The target is an Hpt domain-containing protein from Azohydromonas.

Target sequence: MTRPDDRVPDAPPPAAGASAALLPVLDAASVQRLRELDPDGRNGLIARILDTFVESLVRHAREFAQARAAGDHDALRRVAHTLKSSSASVGALDLSRTCADVERRVREGDVAALDAPLDLLAAHLQRLLVLAGRAAADSR

Starting minibinder sequence: MSKSFEEFFKELKDLDEDLRVAFYKAAMEALPSAPDEEEQKKIEKAMEKWAKEAMKLIDEIDEEEE

Computed backbone of the complex, before any changes:
């Protein structure tokens, strides 16, 4: 039985640039390096990068939930691998570190106690998606 | 500049594909909009710096989870 609470719900597409709501929780040094790619903000780089990152989070959250429900550790490792790099590239370091832990555990066969790392990964995904307006805040 | 794009593309191929393309497009738009060669060079160096620091950060994260 599929549990909606364990999955990121689909939200309607937000207005362009809505993902800038993530900026306060991103690593400041990482954000500064992104700003230097578009020094006067003329090209709207940060907003466009973060919108794209959030769309990636939506897709990978679905893949993560599917892989977890199936007990598919290799799929979990692949999602974690991509999220590790993608989240680091924009400064979402809590998510990146958690993804690295999941990837390492699966790579090394240390899979008996994955539930806690997977719960933490899901929580970091949920937090970012709620901030970006792509998921409802949990009422728990 | 084309060399920087190739290095950027190679070093970050493990990103989500749409995100990697978004970085590439942002760079391709920023260079023609630069008012002069000096600003173009600054943007190119910022791309190289960003890619190097992103890869360094990913490596540090991997080491922390060892």
């Amino acid at each position: 039985m599929t549990r909606p609470d364990d999955r990121v719900p689909d939200a309607p597409p937000p207005a362009a640039g809505a993902s800038a709501a993530l900026l306060p929780v991103l690593d400041a040094a990482s954000v500064q390096r992104l700003r230097e790619l578009d020094p006067d903000g003329r090209n709207g780089l940060i907003a466009r990068i973060l919108d794209t990152f959030v769309e990636s989070l939506v897709r990978h959250a679905r893949e993560f939930a599917q892989a977890r429900a199936a007990g598919d550790h290799d799929a979990l490792r692949r999602v974690a691998h991509t999220l590790k790099s993608s989240s680091a590239s924009v400064g979402a370091l809590d998510l990146s570190r958690t993804c690295a832990d999941v990837e390492r555990r699966v790579r090394e066969g240390d899979v008996a106690a994955l539930d806690a790392p997977l719960d933490l990964l899901a929580a970091h995904l949920q937090r970012l998606l709620v901030l970006a307006g792509r998921a409802a805040a949990d009422s728990r | 500049m084309s060399k920087s794009f190739e290095e950027f593309f190679k070093e970050l191929k493990d990103l989500d594909e749409d995100l990697r393309v978004a970085f590439y497009k942002a760079a391709m738009e920023a260079l023609p909009s630069a008012p002069d060669e000096e600003e173009q060079k600054k943007i190119e160096k910022a791309m190289e710096k960003w890619a190097k620091e992103a890869m360094k950060l990913i490596d540090e994260i991997d080491e922390e989870e060892e």

All structures and effects on binding below are computed rather than measured, and reflect how a structure prediction model judges each interface.

## Trial 1: D16H, L19N, I43V, E64F

Combining D16H, L19N, I43V and E64F yields a binder predicted to grip the target far less firmly than the parent, here the starting design. In the parent, Asp16 hydrogen-bonds to target Ser56 and forms a salt bridge with Arg59. Binder Leu19 rests against target Thr52, Phe53 and Ser86, while binder Glu64 pairs with target Arg97. Losing these charged and hydrophobic side chains may be responsible, but the variant cannot be placed reliably on the target.

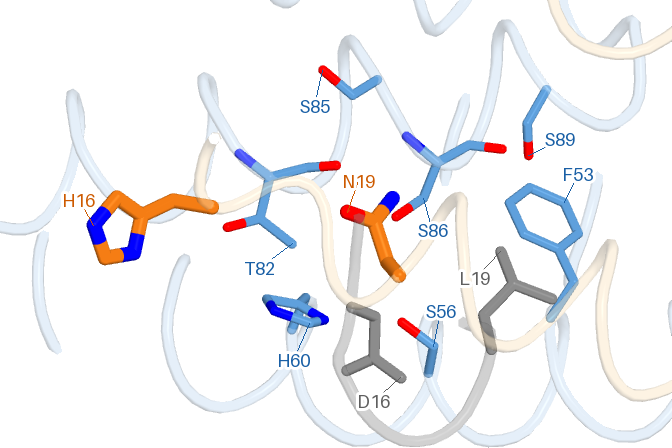
L19N and D16H laid onto the parent's pose, with old side chains in gray, new ones in orange and target residues, including Phe53, Ser56 and Ser86, in blue. Only one of the repeated predictions is pictured each time, with dashes for its possible hydrogen bonds; the discussion ignores those that don't recur across predictions.

## Trial 2: D14Q, L15S, F23W, E65V

If D14Q, L15S, F23W and E65V are applied, predicted binding goes down. The binder loop loses its hydrogen bond to target His81 and its packing against Ser85 and Ser89. Binder Trp23 fails to retain the contacts of Phe23 with target Leu34 and Ile49. Binder Val65 removes a like-charge pairing with target Asp101, but apparently does not offset the losses.

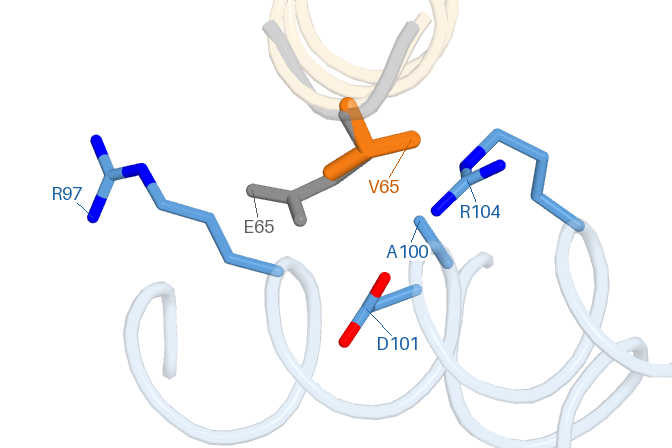
E65V beside target Ala100, Asp101 and Arg104.

## Trial 3: F23A, M28L, W50Y, E65N

Together, F23A, M28L, W50Y and E65N appear unfavorable to predicted binding. Binder Ala23 no longer reaches target Leu34 and Ile49. Binder Tyr50 keeps contact with target Leu34 and Leu37 but lacks the tryptophan's hydrogen bond to the Ser89 backbone. Poorer coverage of this hydrophobic patch is a plausible cause, although no mutation is isolated.

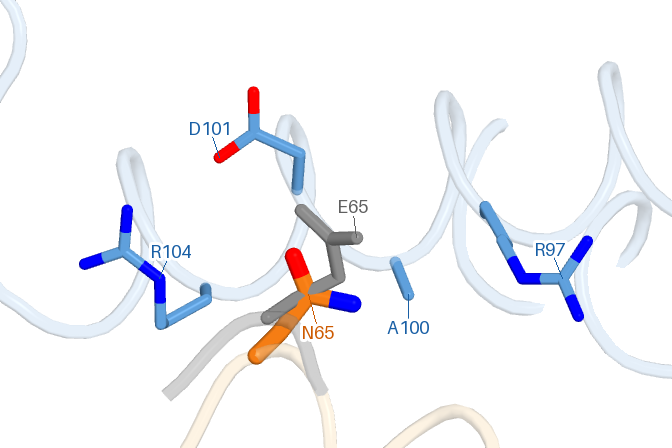
E65N near target Ala100, Asp101 and Arg104.

## Trial 4: D16Y

D16Y yields a binder expected to hold the target much less firmly than the parent. The tyrosine lies against target Ser56, Arg59, His60 and Thr82, but a hydrogen bond replaces the salt bridge to Arg59, and the hydrogen bonds to Ser56 and Ser86 disappear. This polar site seems to value a compact carboxylate over added surface.

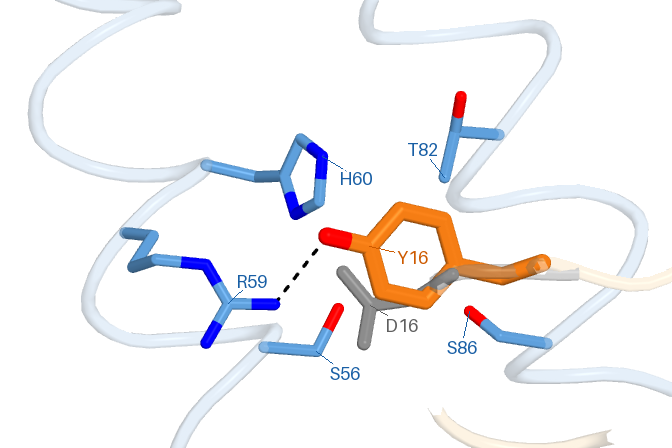
D16Y among target Ser56, Arg59, His60 and Thr82.

## Trial 5: A26D

If A26D is applied, modelled binding drops sharply. Ala26, in the binder's second helix, sets its methyl group against target Leu45, whereas aspartate loses that contact and only grazes target Thr52. Binder Asp14 and Asp16 also lose packing. Burying a charge against leucine is costly, which may explain why the binder shifts.

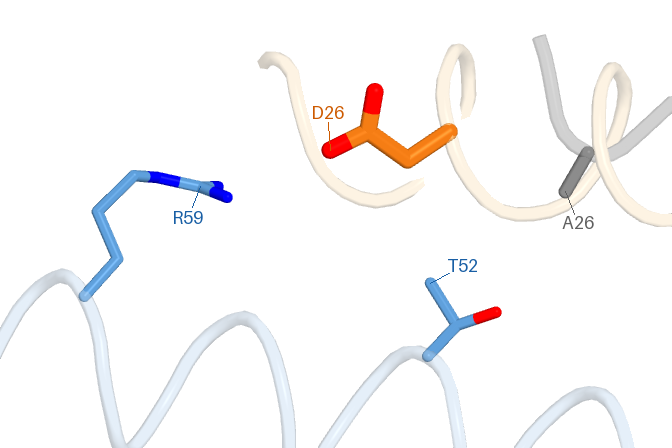
A26D with target Thr52 and Arg59, the parent laid onto the new pose.

## Trial 6: D16W

D16W appears strongly unfavorable to predicted binding. The model finds no dependable placement for the variant, so its contacts are unknown. Histidine, tyrosine and tryptophan all put a bulky ring in place of the negative charge facing target Arg59, and their results together suggest that aspartate's size, charge or both matter here.

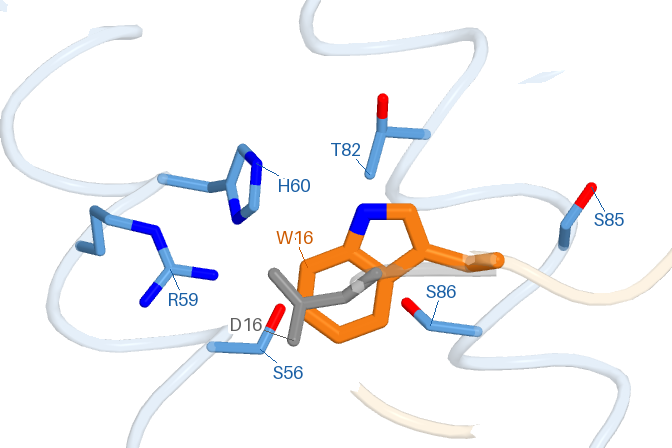
D16W with target Ser56, Arg59, His60 and Ser86.

## Trial 7: L15W, L19N, K25R, E53T

The set L15W, L19N, K25R and E53T gives a weaker predicted grip than the parent's. Binder Trp15 makes no lasting contact where leucine met target Ser85 and Ser89. Binder Asn19 retains target Ser86 but loses Thr52 and Phi53, consistent with a polar amide being a poor substitute for leucine beside an aromatic ring. These losses are the likeliest causes, since binder Thr53 still meets target Arg33.

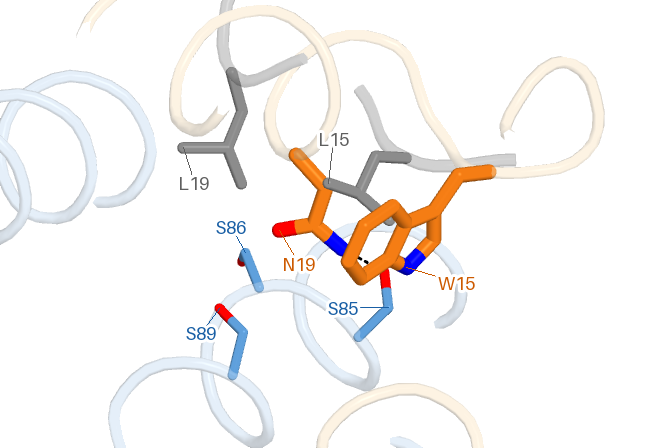
L19N and L15W near target Ser85, Ser86 and Ser89, the parent laid onto the new pose.

## Trial 8: L15R, E29K, S33E, D62E

With L15R, E29K, S33E and D62E applied, computed binding falls steeply. Binder Arg15 only brushes target His81 and Ser85, and binder Lys29 puts a positive charge beside target Arg48 in place of a salt bridge. Binder Glu62 preserves the bridge to target Lys84, so the loosened loop and the charge reversal are more probable explanations.

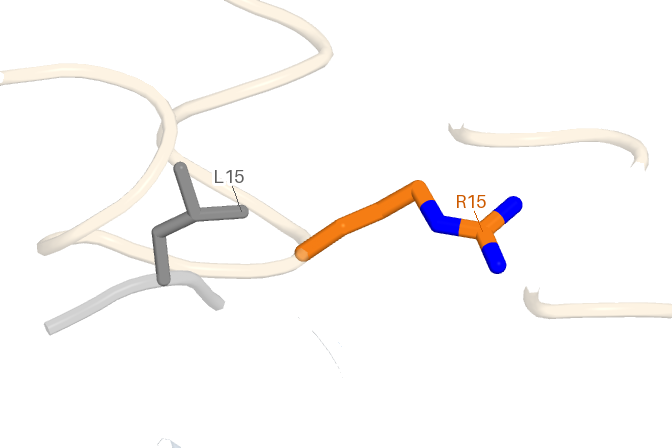
L15R with the parent laid onto the new pose and no target residue near enough to draw.

## Trial 9: A46V

Placed in the parent, A46V looks highly unfavorable to modelled binding. Ala46, in the binder's third helix, sits against target Glu36. A branched valine may crowd this close approach and is less suited to a helix, but the variant's position is too uncertain for contacts to settle the cause.

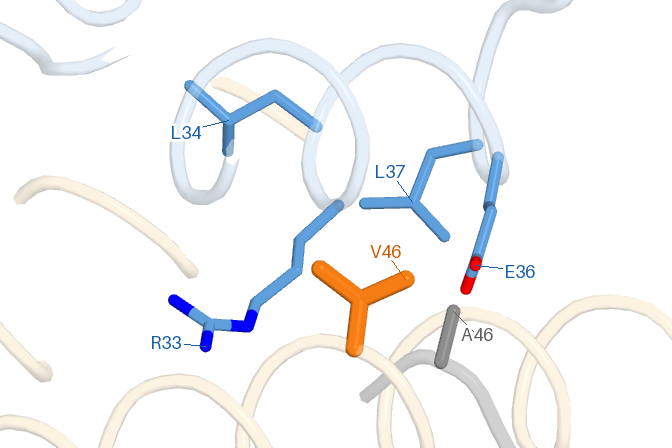
A46V with target Arg33, Glu36 and Leu37.

## Trial 10: A54Q

A54Q yields a binder predicted to grip the target far more firmly. Binder Ala54 has no persistent target contact, whereas the longer glutamine hydrogen-bonds to the backbone of target Ser85 and lies against Ser89. Elsewhere, binder Phe8 gains contact with target Leu37, and binder Glu39 and Ile43 with target Pro39, although some other packing is lost. The amide probably helps by spanning a gap to an available polar group. This variant becomes the parent.

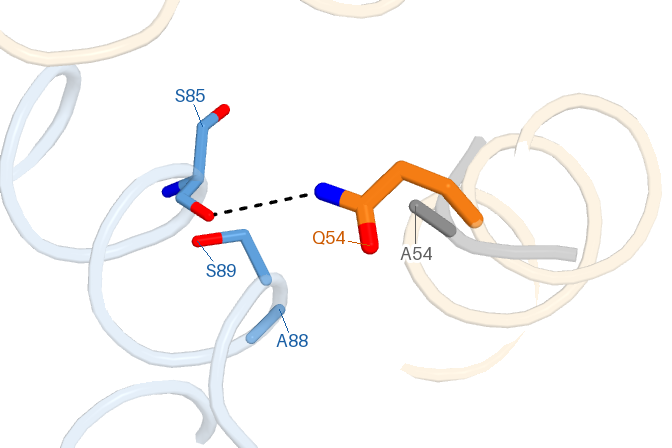
A54Q beside target Ser85, Ala88 and Ser89.

## Trial 11: A30V

If A30V is applied to the new parent, predicted binding stays about flat. Binder Ala30 only skims target Leu37 and Asn43, while valine settles against target Asp38 and Asn43. Extra nonpolar surface may earn little against these polar residues. The parent is retained.

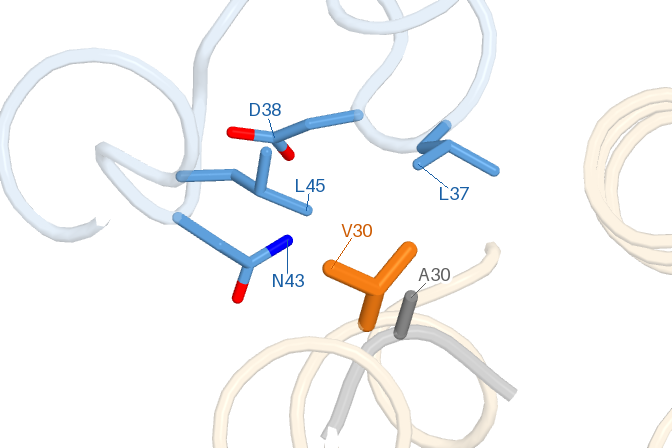
A30V near target Leu37, Asp38 and Asn43.

## Trial 12: I61L

I61L seems largely inconsequential for computed binding. Leucine rests against target Ser96 and Arg97 just as isoleucine does, and the loss of packing elsewhere, such as binder Trp50 against target Arg33, has little apparent cost. The site seems to accept either aliphatic shape, and the parent keeps Ile61.

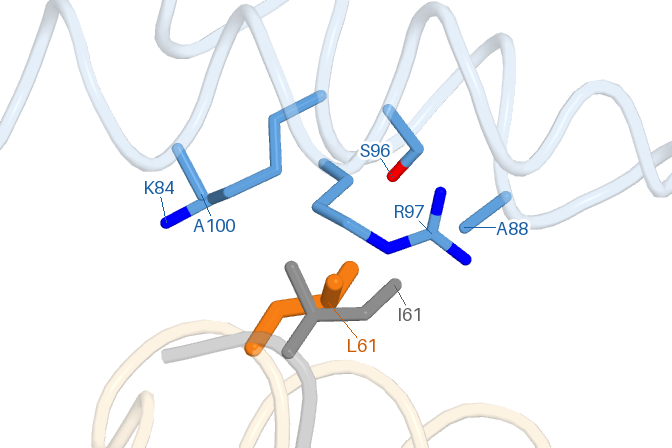
I61L beside target Ser96, Arg97 and Ala100.

## Trial 13: D18N, A30V, W50Y, D62N

Combining D18N, A30V, W50Y and D62N gives a firmer predicted grip than the parent's. Binder Tyr50 covers target Leu34 and Leu37 and hydrogen-bonds to the Ser89 backbone, a bond that Trp50 lacks in this parent. Binder Asn62 trades a salt bridge with target Lys84 for a hydrogen bond and removes a negative charge near target Glu103. Binder Asn18 gives up its bridge to target Arg59, while binder Asp14 gains hydrogen bonds to target His81 and Thr82.

No single mutation can be credited: A30V is about neutral alone, and W50Y also occurs in the weaker variant of trial 3. All four are carried forward with A54Q as the new parent.

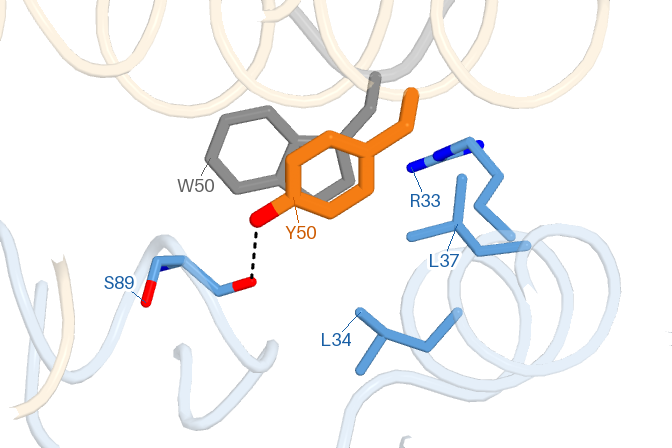
W50Y among target Arg33, Leu34, Leu37 and Ser89.

## Trial 14: L15I, A46V, E53S, E65D

If L15I, A46V, E53S and E65D are applied, binding is expected to fall markedly. Binder Ile15, Val46 and Ser53 keep the parent's partners, but the shorter Asp65 loses target Arg104. Hydrogen bonds to target Asn43, Ser56 and Thr82 also disappear. Given its effect alone in trial 9, A46V may contribute even though it still touches target Glu36 and Leu37.

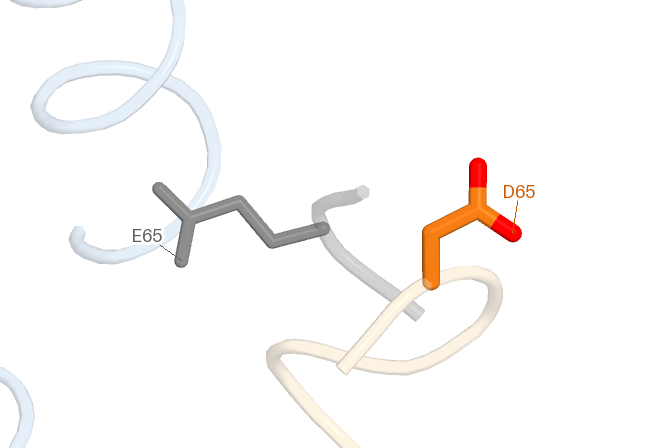
E65D with the parent laid onto the new pose and no target residue within drawing range.

## Trial 15: F23W, E29K, Y50L, N62Y

F23W, E29K, Y50L and N62Y together appear very unfavorable to predicted binding. Binder Trp23 and Leu50 still cover the hydrophobic patch, and Tyr62 finds a hydrogen bond to target Ser85. However, the leucine side chain cannot bond to the backbone of target Ser89, and binder Lys29 faces target Arg48 with a like charge. Both variants containing E29K fare much worse, which implicates repulsion without isolating it.

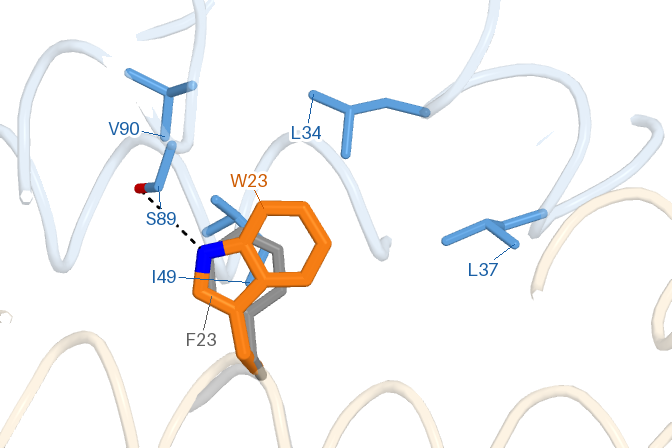
F23W among target Leu34, Ile49 and Ser89.

## Trial 16: F23Y, M47R, Y50F, E66R

The set F23Y, M47R, Y50F and E66R yields a binder modelled to hold the target less firmly. Binder Phe50 loses the hydrogen bond to the backbone of target Ser89, although binder Tyr23 picks one up. Binder Arg47 replaces methionine against target Leu37, and the salt bridge from binder Glu39 to target Arg42 is lost. A charge on the hydrophobic patch may outweigh the new bonding, but the contacts do not single out a cause.

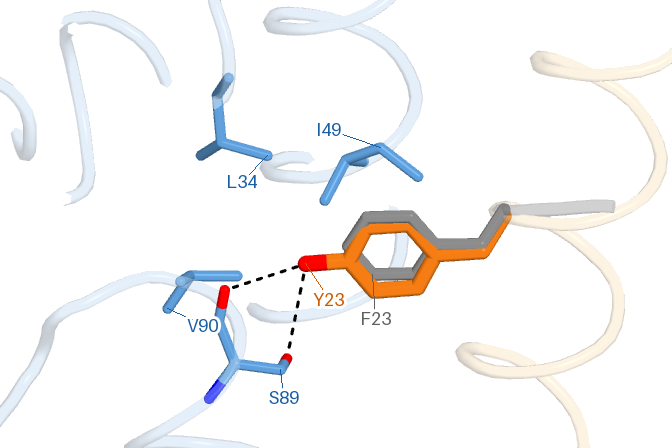
F23Y near target Leu34, Ile49 and Ser89.

## Trial 17: E29Q, V30S, S33N, E39Y

With E29Q, V30S, S33N and E39Y applied, predicted binding declines greatly. Binder Gln29 and Tyr39 form hydrogen bonds to target Arg48 and Asp40, respectively, but the salt bridges to target Arg48 and Arg42 are gone. Binder Ser30 exchanges valine's packing for hydrogen bonds, and binder Asn33 retains a bond to target Asn43. Neutral hydrogen bonding seems a poor replacement for acidic side chains facing these arginines.

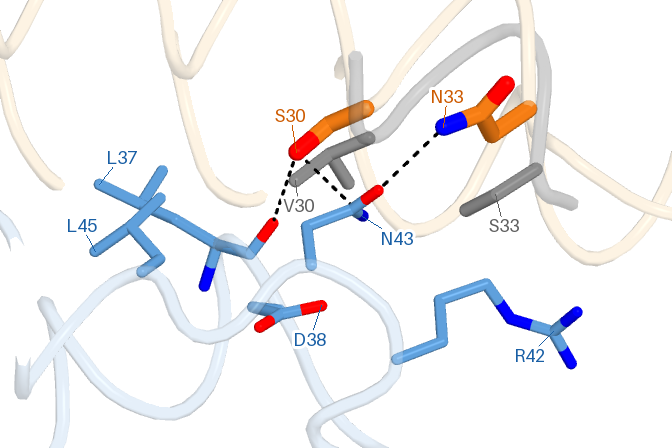
V30S and S33N beside target Leu37, Asp38, Arg42 and Asn43.

## Trial 18: L15A

L15A appears unfavorable to computed binding. Alanine still touches target Ser85 and Ser86, but neighboring binder Asp14 loses its backbone hydrogen bond to target Thr82. New contacts from binder Phe23 to target Val90 and from binder Gln54 to target Ser89 do not compensate. Leucine's bulk probably helps seat the loop, and the parent is retained.

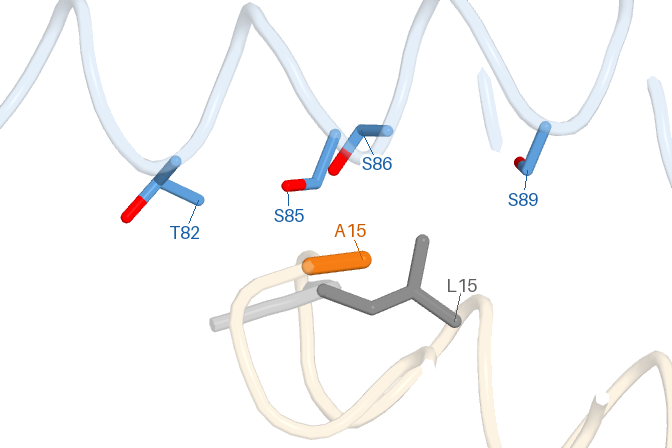
L15A near target Thr82, Ser85 and Ser86.

## The best design and the target's preferences

The best design is the trial 13 variant, which carries D18N, A30V, W50Y, A54Q and D62N. It is predicted to bind far better than the starting design, with a confidently modelled interface.

Final sequence: MSKSFEEFFKELKDLDENLRVAFYKAAMEVLPSAPDEEEQKKIEKAMEKYAKEQMKLIDEINEEEE

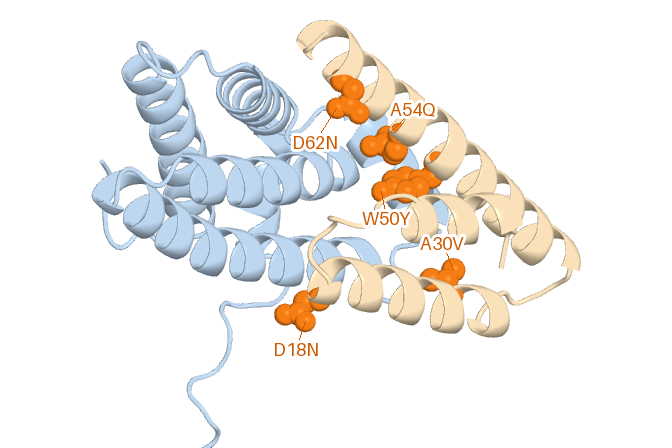
The final complex, with the target in pale blue, the binder in pale orange and side chains that differ from the start as orange spheres.

The predictions favor glutamine at binder position 54, the only mutation to improve the design on its own. Its partners vary with context: in the final design it hydrogen-bonds to target Ser30, Arg33 and the Ala88 backbone. In the binder loop, they favor Asp16 facing target Ser56 and Arg59, and Leu15 against target Ser85 and Ser86. Small alanines are preferred at binder positions 26 and 46, opposite target Leu45 and Glu36.

Combined mutations give less direct support for binder Leu19, Phe23, Met47 and Tyr50 over the hydrophobic surface formed by target Leu34, Leu37, Ile49 and Phe53. They likewise point to glutamates at binder positions 29 and 39, paired with target Arg48 and Arg42. Some salt bridges seem dispensable, since the best design has asparagine at positions 18 and 62.

On the binder, the predictions argue against aromatic rings at position 16, aspartate at 26, valine at 46 and shortening Leu15. More tentatively, they disfavor polar or charged replacements for Leu19 and Met47, and neutralizing or reversing the charge of Glu29.